Side-chain swaps in a nanobody against a DRBM domain-containing protein

Our target is a DRBM domain-containing protein from Polyporales.

Here is the target sequence: MSLNDGTVALNNLLQQKNQLTLLSWEESRSGPHHAPLWTSICKINGQEIARGTGAAKYLARDMAAKAAHEYLTQAAAGQ

And here is the starting nanobody, numbered sequentially along the chain: QVQLQESGGGLVQPGGSLRLSCAASGREASTLPNSWFRQAPGKEREFVAVAIFQLGLFFYADSVQGRFTVSRDDAKNTVYLQMNSLKPEDTAVYYCAIKKFKGGRWTVEYWGQGTQVTVSS

Predicted structure:
Amino acid sequence: MSLNDGTVALNNLLQQKNQLTLLSWEESRSGPHHAPLWTSICKINGQEIARGTGAAKYLARDMAAKAAHEYLTQAAAGQ
Amino acid sequence: QVQLQESGGGLVQPGGSLRLSCAASGREASTLPNSWFRQAPGKEREFVAVAIFQLGLFFYADSVQGRFTVSRDDAKNTVYLQMNSLKPEDTAVYYCAIKKFKGGRWTVEYWGQGTQVTVSS
Repeated sequence: MSLNDGTVALNNLLQQKNQLTLLSWEESRSGPHHAPLWTSICKINGQEIARGTGAAKYLARDMAAKAAHEYLTQAAAGQ
Repeated sequence: QVQLQESGGGLVQPGGSLRLSCAASGREASTLPNSWFRQAPGKEREFVAVAIFQLGLFFYADSVQGRFTVSRDDAKNTVYLQMNSLKPEDTAVYYCAIKKFKGGRWTVEYWGQGTQVTVSS
């Protein structure tokens, strides 16, 4: 079992702001059957703000979620 | 280039309300102001609020969450900060700003001139 640190962080941020319902995902699989590549696109209000890739869906989603979390938290930074 | 002008500051009693305005003008004033900062005497400037209008997301500093609200009027290129339940610790010069996401980072491109808000008994 792996920890989904990025997904947890993003969900907590949006839940604290009562905006979790704006979050949605678009996910796809590509590449050969024995070496698949997953792509996860993190969307807020229907617009992509980050994406990630990985050998498994949860890895791709966690990568995208970490990037989305940084995008949102940095927007609220002082500089 | 863009010029930002805040207005609406003043003296108010604790528990009162003020609405600040920030108007953008200039040659490239198609981008609305989207953030507010404040600086109290002897302190560093601190974040107050940011709006990512296209996503419908608003973030507020913990100290103002639930009391301050950002809104806009696109026709006037103006953004507002509604400040309710004001406390003496809200006393500061308030600055609006335009933050943009470029090269993987949010950065402030333009700062306003500032407007003084004083909350005193």

All structures and binding changes here come from computed predictions of each variant's interface, not from measurements.

We begin with G56A+F59S, in the binder's CDR2. This variant shows about the same predicted binding. A56 gains a backbone hydrogen bond to target Q19, while S59 trades the ring's packing against target L13, K17 and L72 for a hydrogen bond to K17. Gains and losses may cancel, and we keep the starting design.

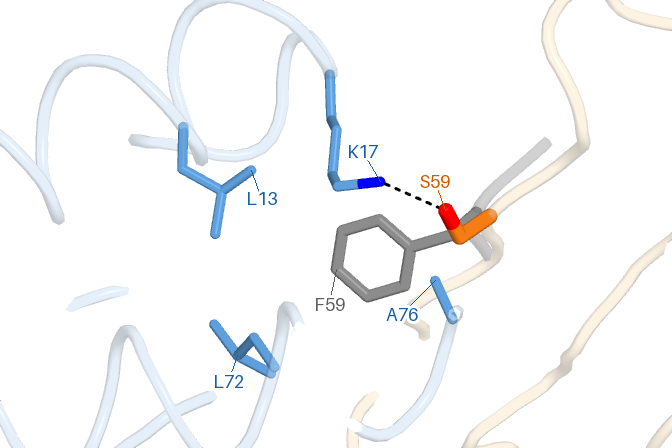
F59S near target L13, K17, L72 and A76, with the old side chain gray, the new one orange and target residues blue. Here and below, any dashes link polar atoms that lie close in one sampled model; the discussion ignores those that don't recur across predictions.

Next is I52Q, also in CDR2, and the predicted verdict is a greatly impaired binder. The isoleucine only grazes target Y71, L72 and A75, yet with glutamine the nanobody cannot be placed reliably. Perhaps a polar amide is unwelcome beside that largely nonpolar patch.

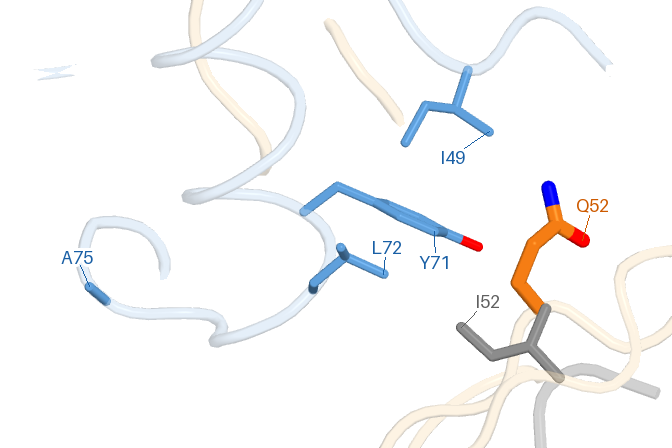
I52Q beside target Y71, L72 and A75.

It seems that K99R, in CDR3, is favorable to predicted binding. Lysine hydrogen-bonds to the backbone of target A75 and A77; arginine keeps only the A75 bond. Binder Q54 and W106 lose backbone bonds, but framework F47 gains packing against target A77 and G78, and binder V50 moves from target A76 to A75. Arginine may seat this helix end better. This becomes the running best.

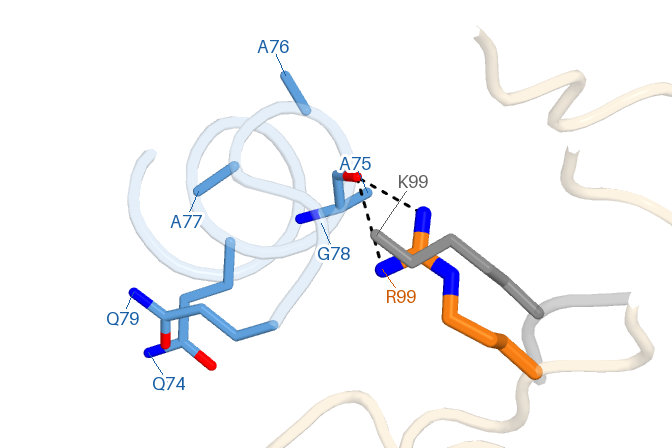
K99R with target residues Q74 through Q79.

The L55F+R99E candidate shows far poorer predicted binding. Binder L55 had rested against target I44, Q47 and I49, on the strands, and now no dependable complex emerges. The ring might crowd that surface, and glutamate cannot donate arginine's hydrogen bond, but we cannot separate the effects.

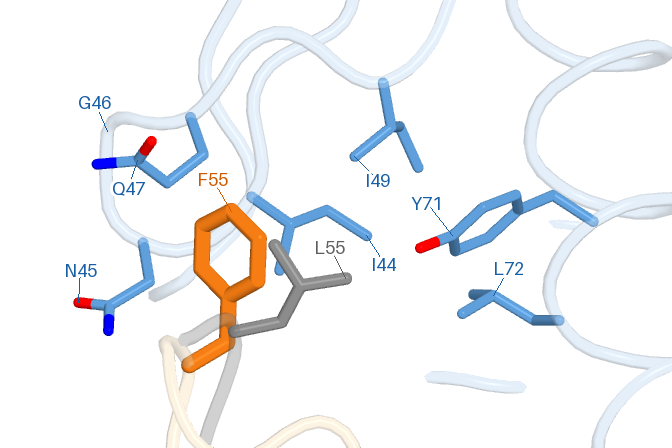
L55F, laid onto the earlier design's pose, near target I44, Q47 and I49.

For G56A+R99P, the computed verdict is a severely impaired binder. Binder G56 had a backbone bond to target Q19, and R99 a bond to target A75; the variant has no trustworthy placement. G56A was tolerated in our first pair, so suspicion falls on proline, which restricts the backbone and donates no hydrogen bond.

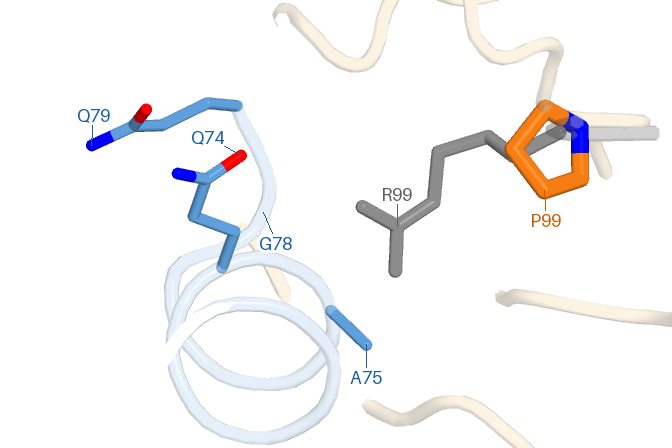
R99P, laid onto the earlier design's pose, near target A75 and G78.

Placed in the running best, Q54Y+R99Y seems strongly unfavorable to modelled binding. Y54 exchanges a backbone bond to target N45 for contacts with target Q47 and Y71, and Y99 bonds to the target backbone at Q74, A75 and G78. However, binder L57 leaves target L14, and binder F58 loses its backbone bond to target K17. The local gains may come at the expense of CDR2's fit.

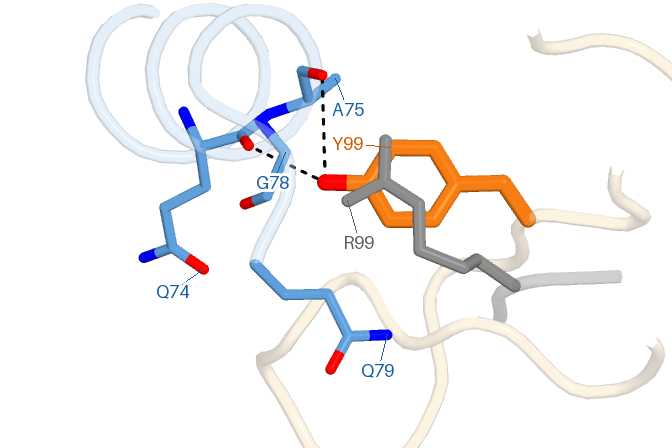
R99Y beside target Q74, A75 and G78.

The F58Q+W106V variant shows much poorer predicted binding, with no reliable pose. In CDR3, W106 had lain against target Y71, Q74 and A75 and hydrogen-bonded to the Y71 backbone. Valine offers neither that broad face nor that donor, although the swap at binder 58 may also contribute.

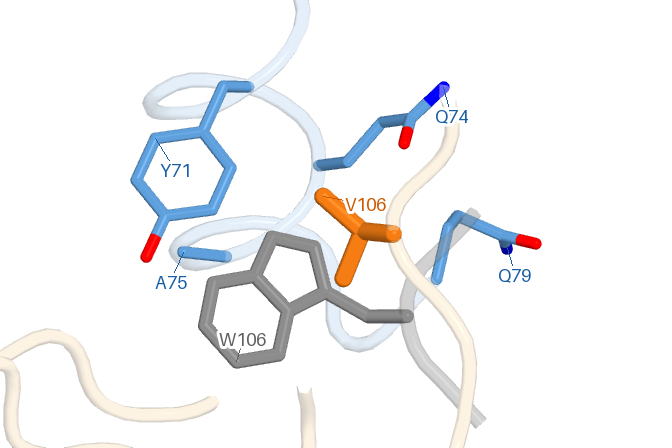
W106V beside target Y71, Q74 and A75.

Now take Q54A+F101Y, where the predicted verdict is an improved binder. A54 keeps the backbone bond to target N45, and Y101, in CDR3, leans on target Y71 as phenylalanine did. The contacts do not explain the gain, and neither swap can claim it alone. Both join K99R in the running best.

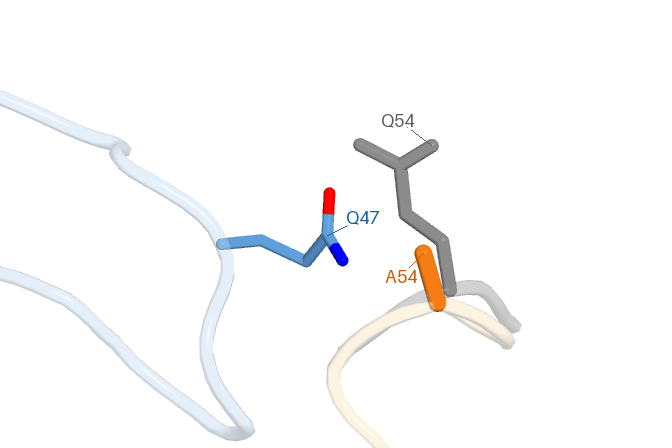
Q54A beside target Q47.

It seems that V50W+A54L is highly unfavorable to predicted binding. In CDR2, V50 had touched target A75, while A54 bonded through its backbone to target N45. Both replacements are larger, so crowding is plausible, but the modelled placement is too uncertain to tell.

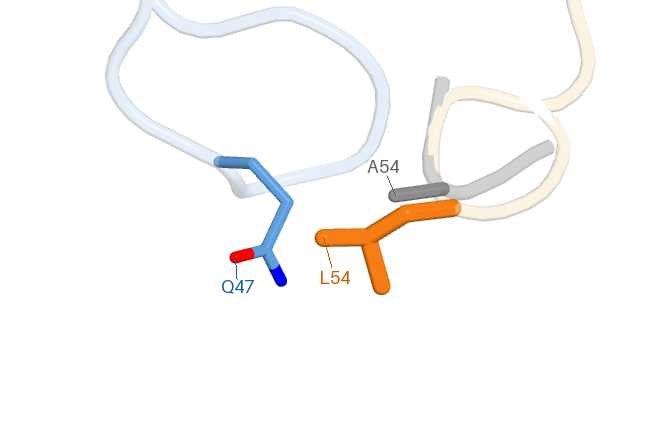
A54L beside target Q47.

The Y101V candidate shows far poorer computed binding. Valine still meets target Y71, but binder L55 loses that same residue, binder L57 loses target L14, and binder A54 switches its backbone bond from target N45 to Q47. This lone swap suggests that an aromatic ring at 101 helps organize the interface beyond its own contact.

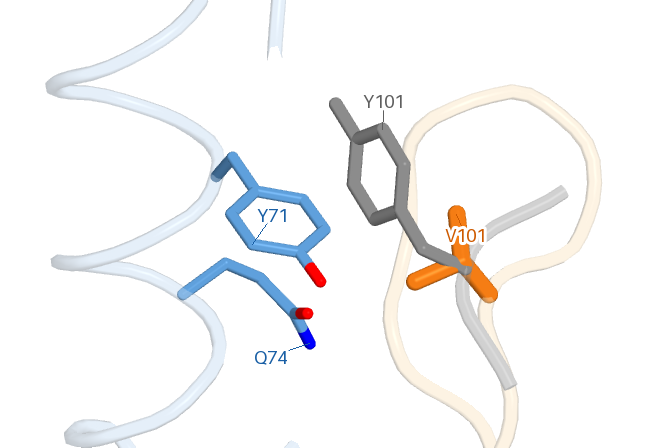
Y101V with target Y71 and Q74.

For I52V+W106F, the predicted verdict is a greatly impaired binder. V52 remains at the edge of contact. F106 still covers target Y71, Q74 and A75, but lacks the indole NH and loses the bond to the Y71 backbone. That bond may matter, though the accompanying swap prevents a clean conclusion.

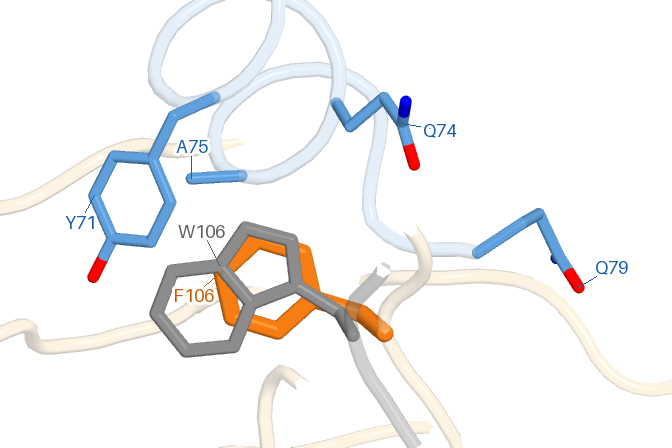
W106F with target Y71, Q74 and A75.

In the running best, F58V+R99K appears very unfavorable to predicted binding. V58 loses the backbone bond to target K17. Lysine bonds to target A75 and A77 but lacks the packing against A75 and G78 that arginine makes in this background. That fits the earlier preference for arginine, without clearing valine.

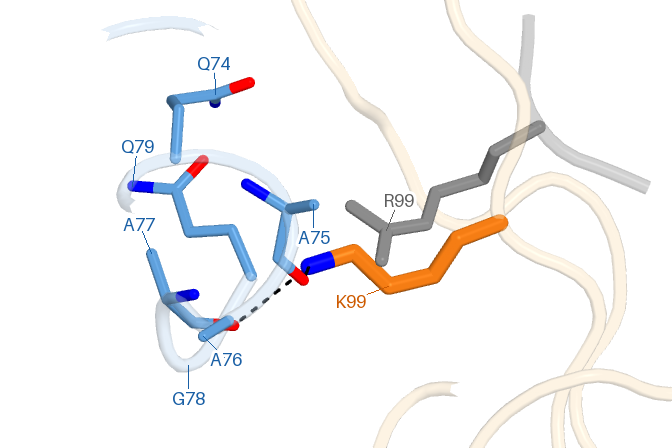
R99K near target A75, A77 and G78.

The V50N+L55Q variant shows much poorer modelled binding. N50 replaces packing against target A75 with a bond to its backbone. Q55 retains target I44 and I49 but loses Q47 and Y71. Both swaps put amides where hydrocarbon sat, and the new bond may not repay the cost of shedding water.

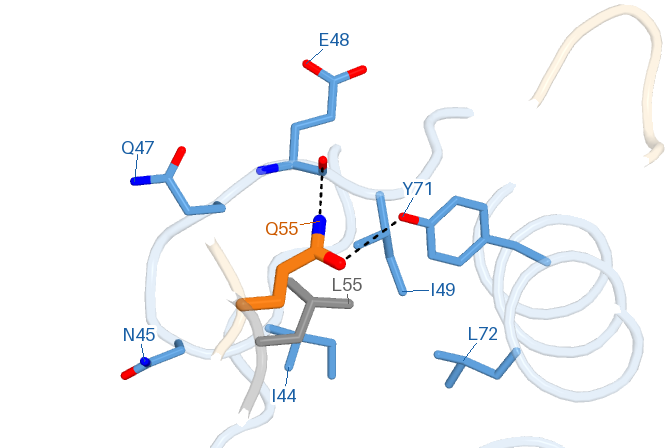
L55Q among target I44, Q47, I49 and Y71.

With A54F+R99K, the computed verdict is a severely impaired binder. F54 rests against target Q47 instead of bonding to target N45, and binder G56 loses its bond to target Q19. Lysine again gives up arginine's packing at the helix end. Either swap could be responsible.

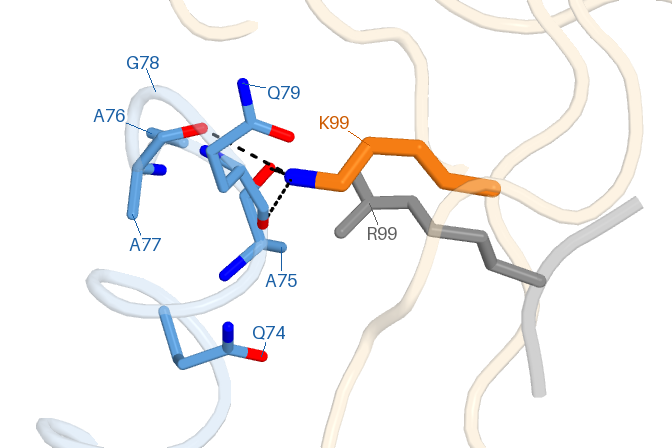
R99K alongside target residues Q74 through Q79.

It seems that L55D+F59Y is strongly unfavorable to predicted binding. D55 makes no lasting target contact, and the nanobody shifts. Y59 gains a hydrogen bond to target Q19 but leaves target L13 and A76. A carboxylate probably suits the target's I44 and I49 poorly, though the added hydroxyl may matter too.

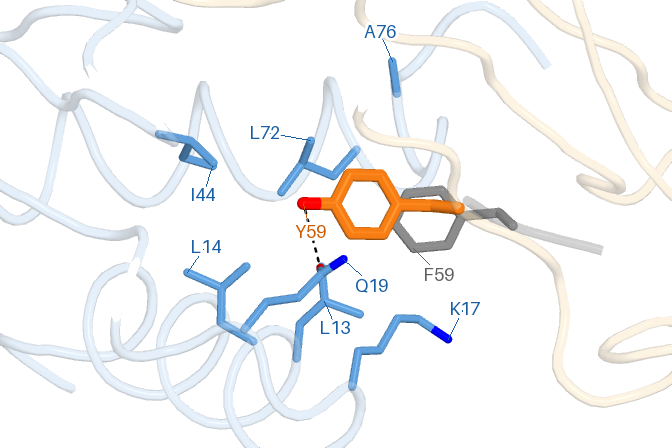
F59Y among target L13, K17, Q19, L72 and A76.

The A54T+R99L candidate shows far poorer predicted binding. T54 moves its backbone bond from target N45 to Q47. L99 still touches target A75 but loses both the hydrogen bond there and the packing against target G78. Nonpolar bulk may be an incomplete substitute for arginine, although threonine's share is unknown.

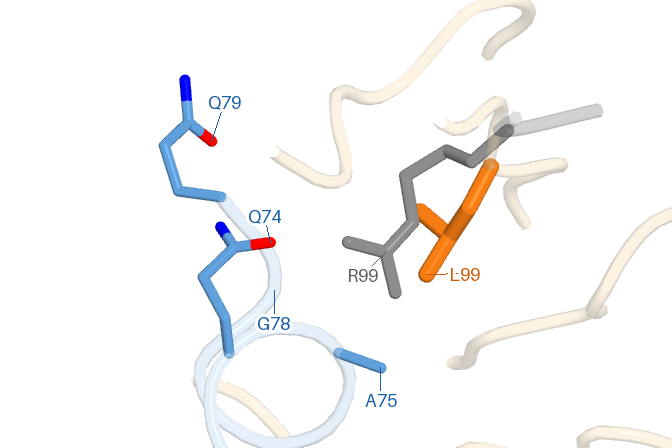
R99L near target A75 and G78.

For L55V+G104E, the modelled verdict is a greatly impaired binder. The shorter V55 keeps target I44 and Q47 but no longer reaches I49 or Y71. In CDR3, E104 makes a backbone bond to target Q74, which glycine only brushed, while binder A54 and G56 lose their backbone bonds. Leucine's reach may be important, as may glycine's flexibility.

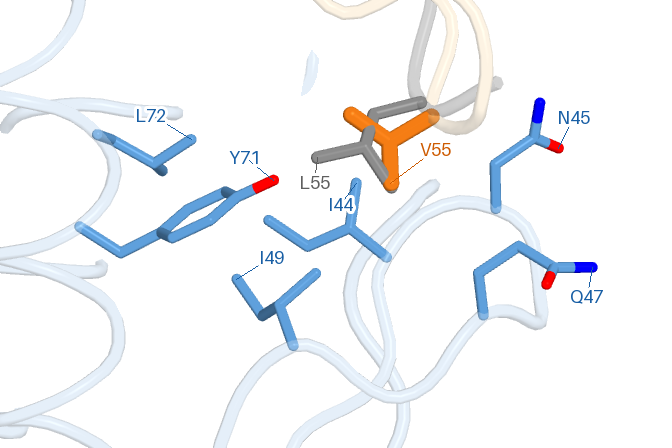
L55V among target I44, Q47, I49 and Y71.

Placed in the running best, G56L+E109A seems favorable to predicted binding. L56 preserves the backbone bond to target Q19 and adds packing against target L22 and N45, although binder L57 lets go of Q19. CDR3 position 109 has no persistent target contact before or after. Leucine filling unused space is the likelier explanation, but it is not tested alone. We carry both forward.

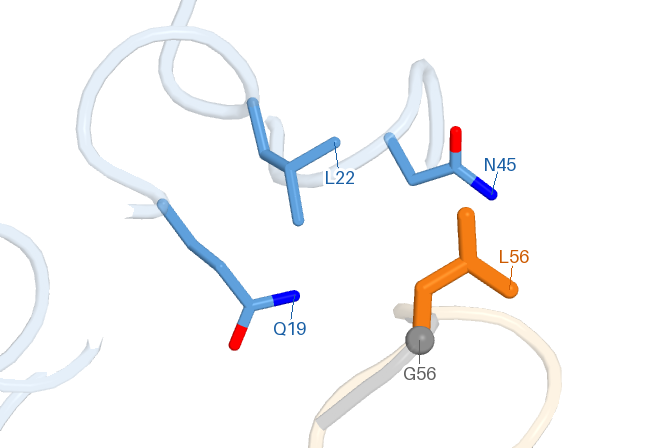
G56L with target Q19, L22 and N45.

The R99P variant shows far poorer predicted binding. Arginine had bonded to the backbone of target A75 and Q79 and lain against A75 and G78; with proline, no convincing complex forms. Here proline alone is enough, presumably by removing those contacts, distorting the start of CDR3, or both.

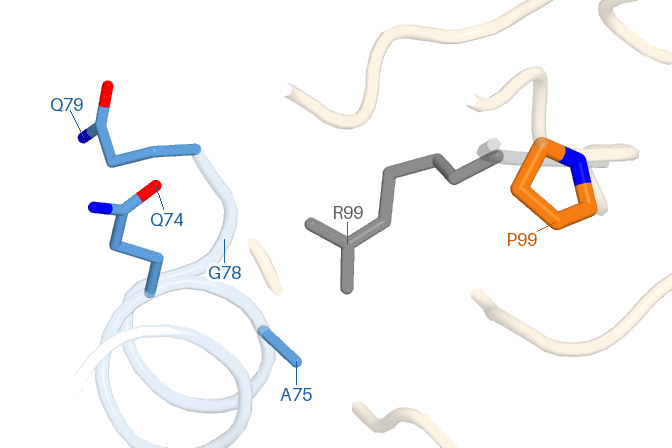
R99P, laid onto the earlier design's pose, near target A75, G78 and Q79.

The best design overall is therefore Q54A+G56L+K99R+F101Y+E109A, which has a confidently modelled interface and is predicted to bind far better than the start.

Here is its sequence: QVQLQESGGGLVQPGGSLRLSCAASGREASTLPNSWFRQAPGKEREFVAVAIFALLLFFYADSVQGRFTVSRDDAKNTVYLQMNSLKPEDTAVYYCAIRKYKGGRWTVAYWGQGTQVTVSS

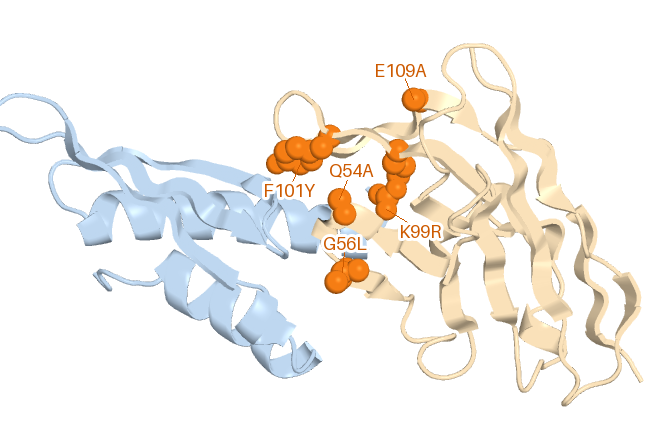
The final complex, with the target pale blue, the binder pale orange and side chains that differ from the start as orange spheres.

So what does this target want? In CDR2, the predictions favor a nonpolar surface: L55 against target I44, Q47 and I49, L56 against target L22 and N45, and L57 against target L14, I44 and L72. Backbone bonds from binder 54, 56 and 58 run alongside, with a small alanine at 54. Binder F59 adds packing, though serine was tolerated there in one pair.

Along the target's last helix and its tail, the predictions favor arginine at binder 99 for both packing and backbone bonding, an aromatic ring at 101 against target Y71, and tryptophan at 106 with its hydrogen-bond donor. Binder F47 and V50 supply nonpolar support.

They argue against glutamine at binder 52, proline at 99 and valine at 101. Less certainly, because the swaps came in pairs, they discourage replacing L55 or W106, or enlarging positions 50 and 54. And they favor a new contact mainly when the backbone bonds of CDR2 survive alongside it.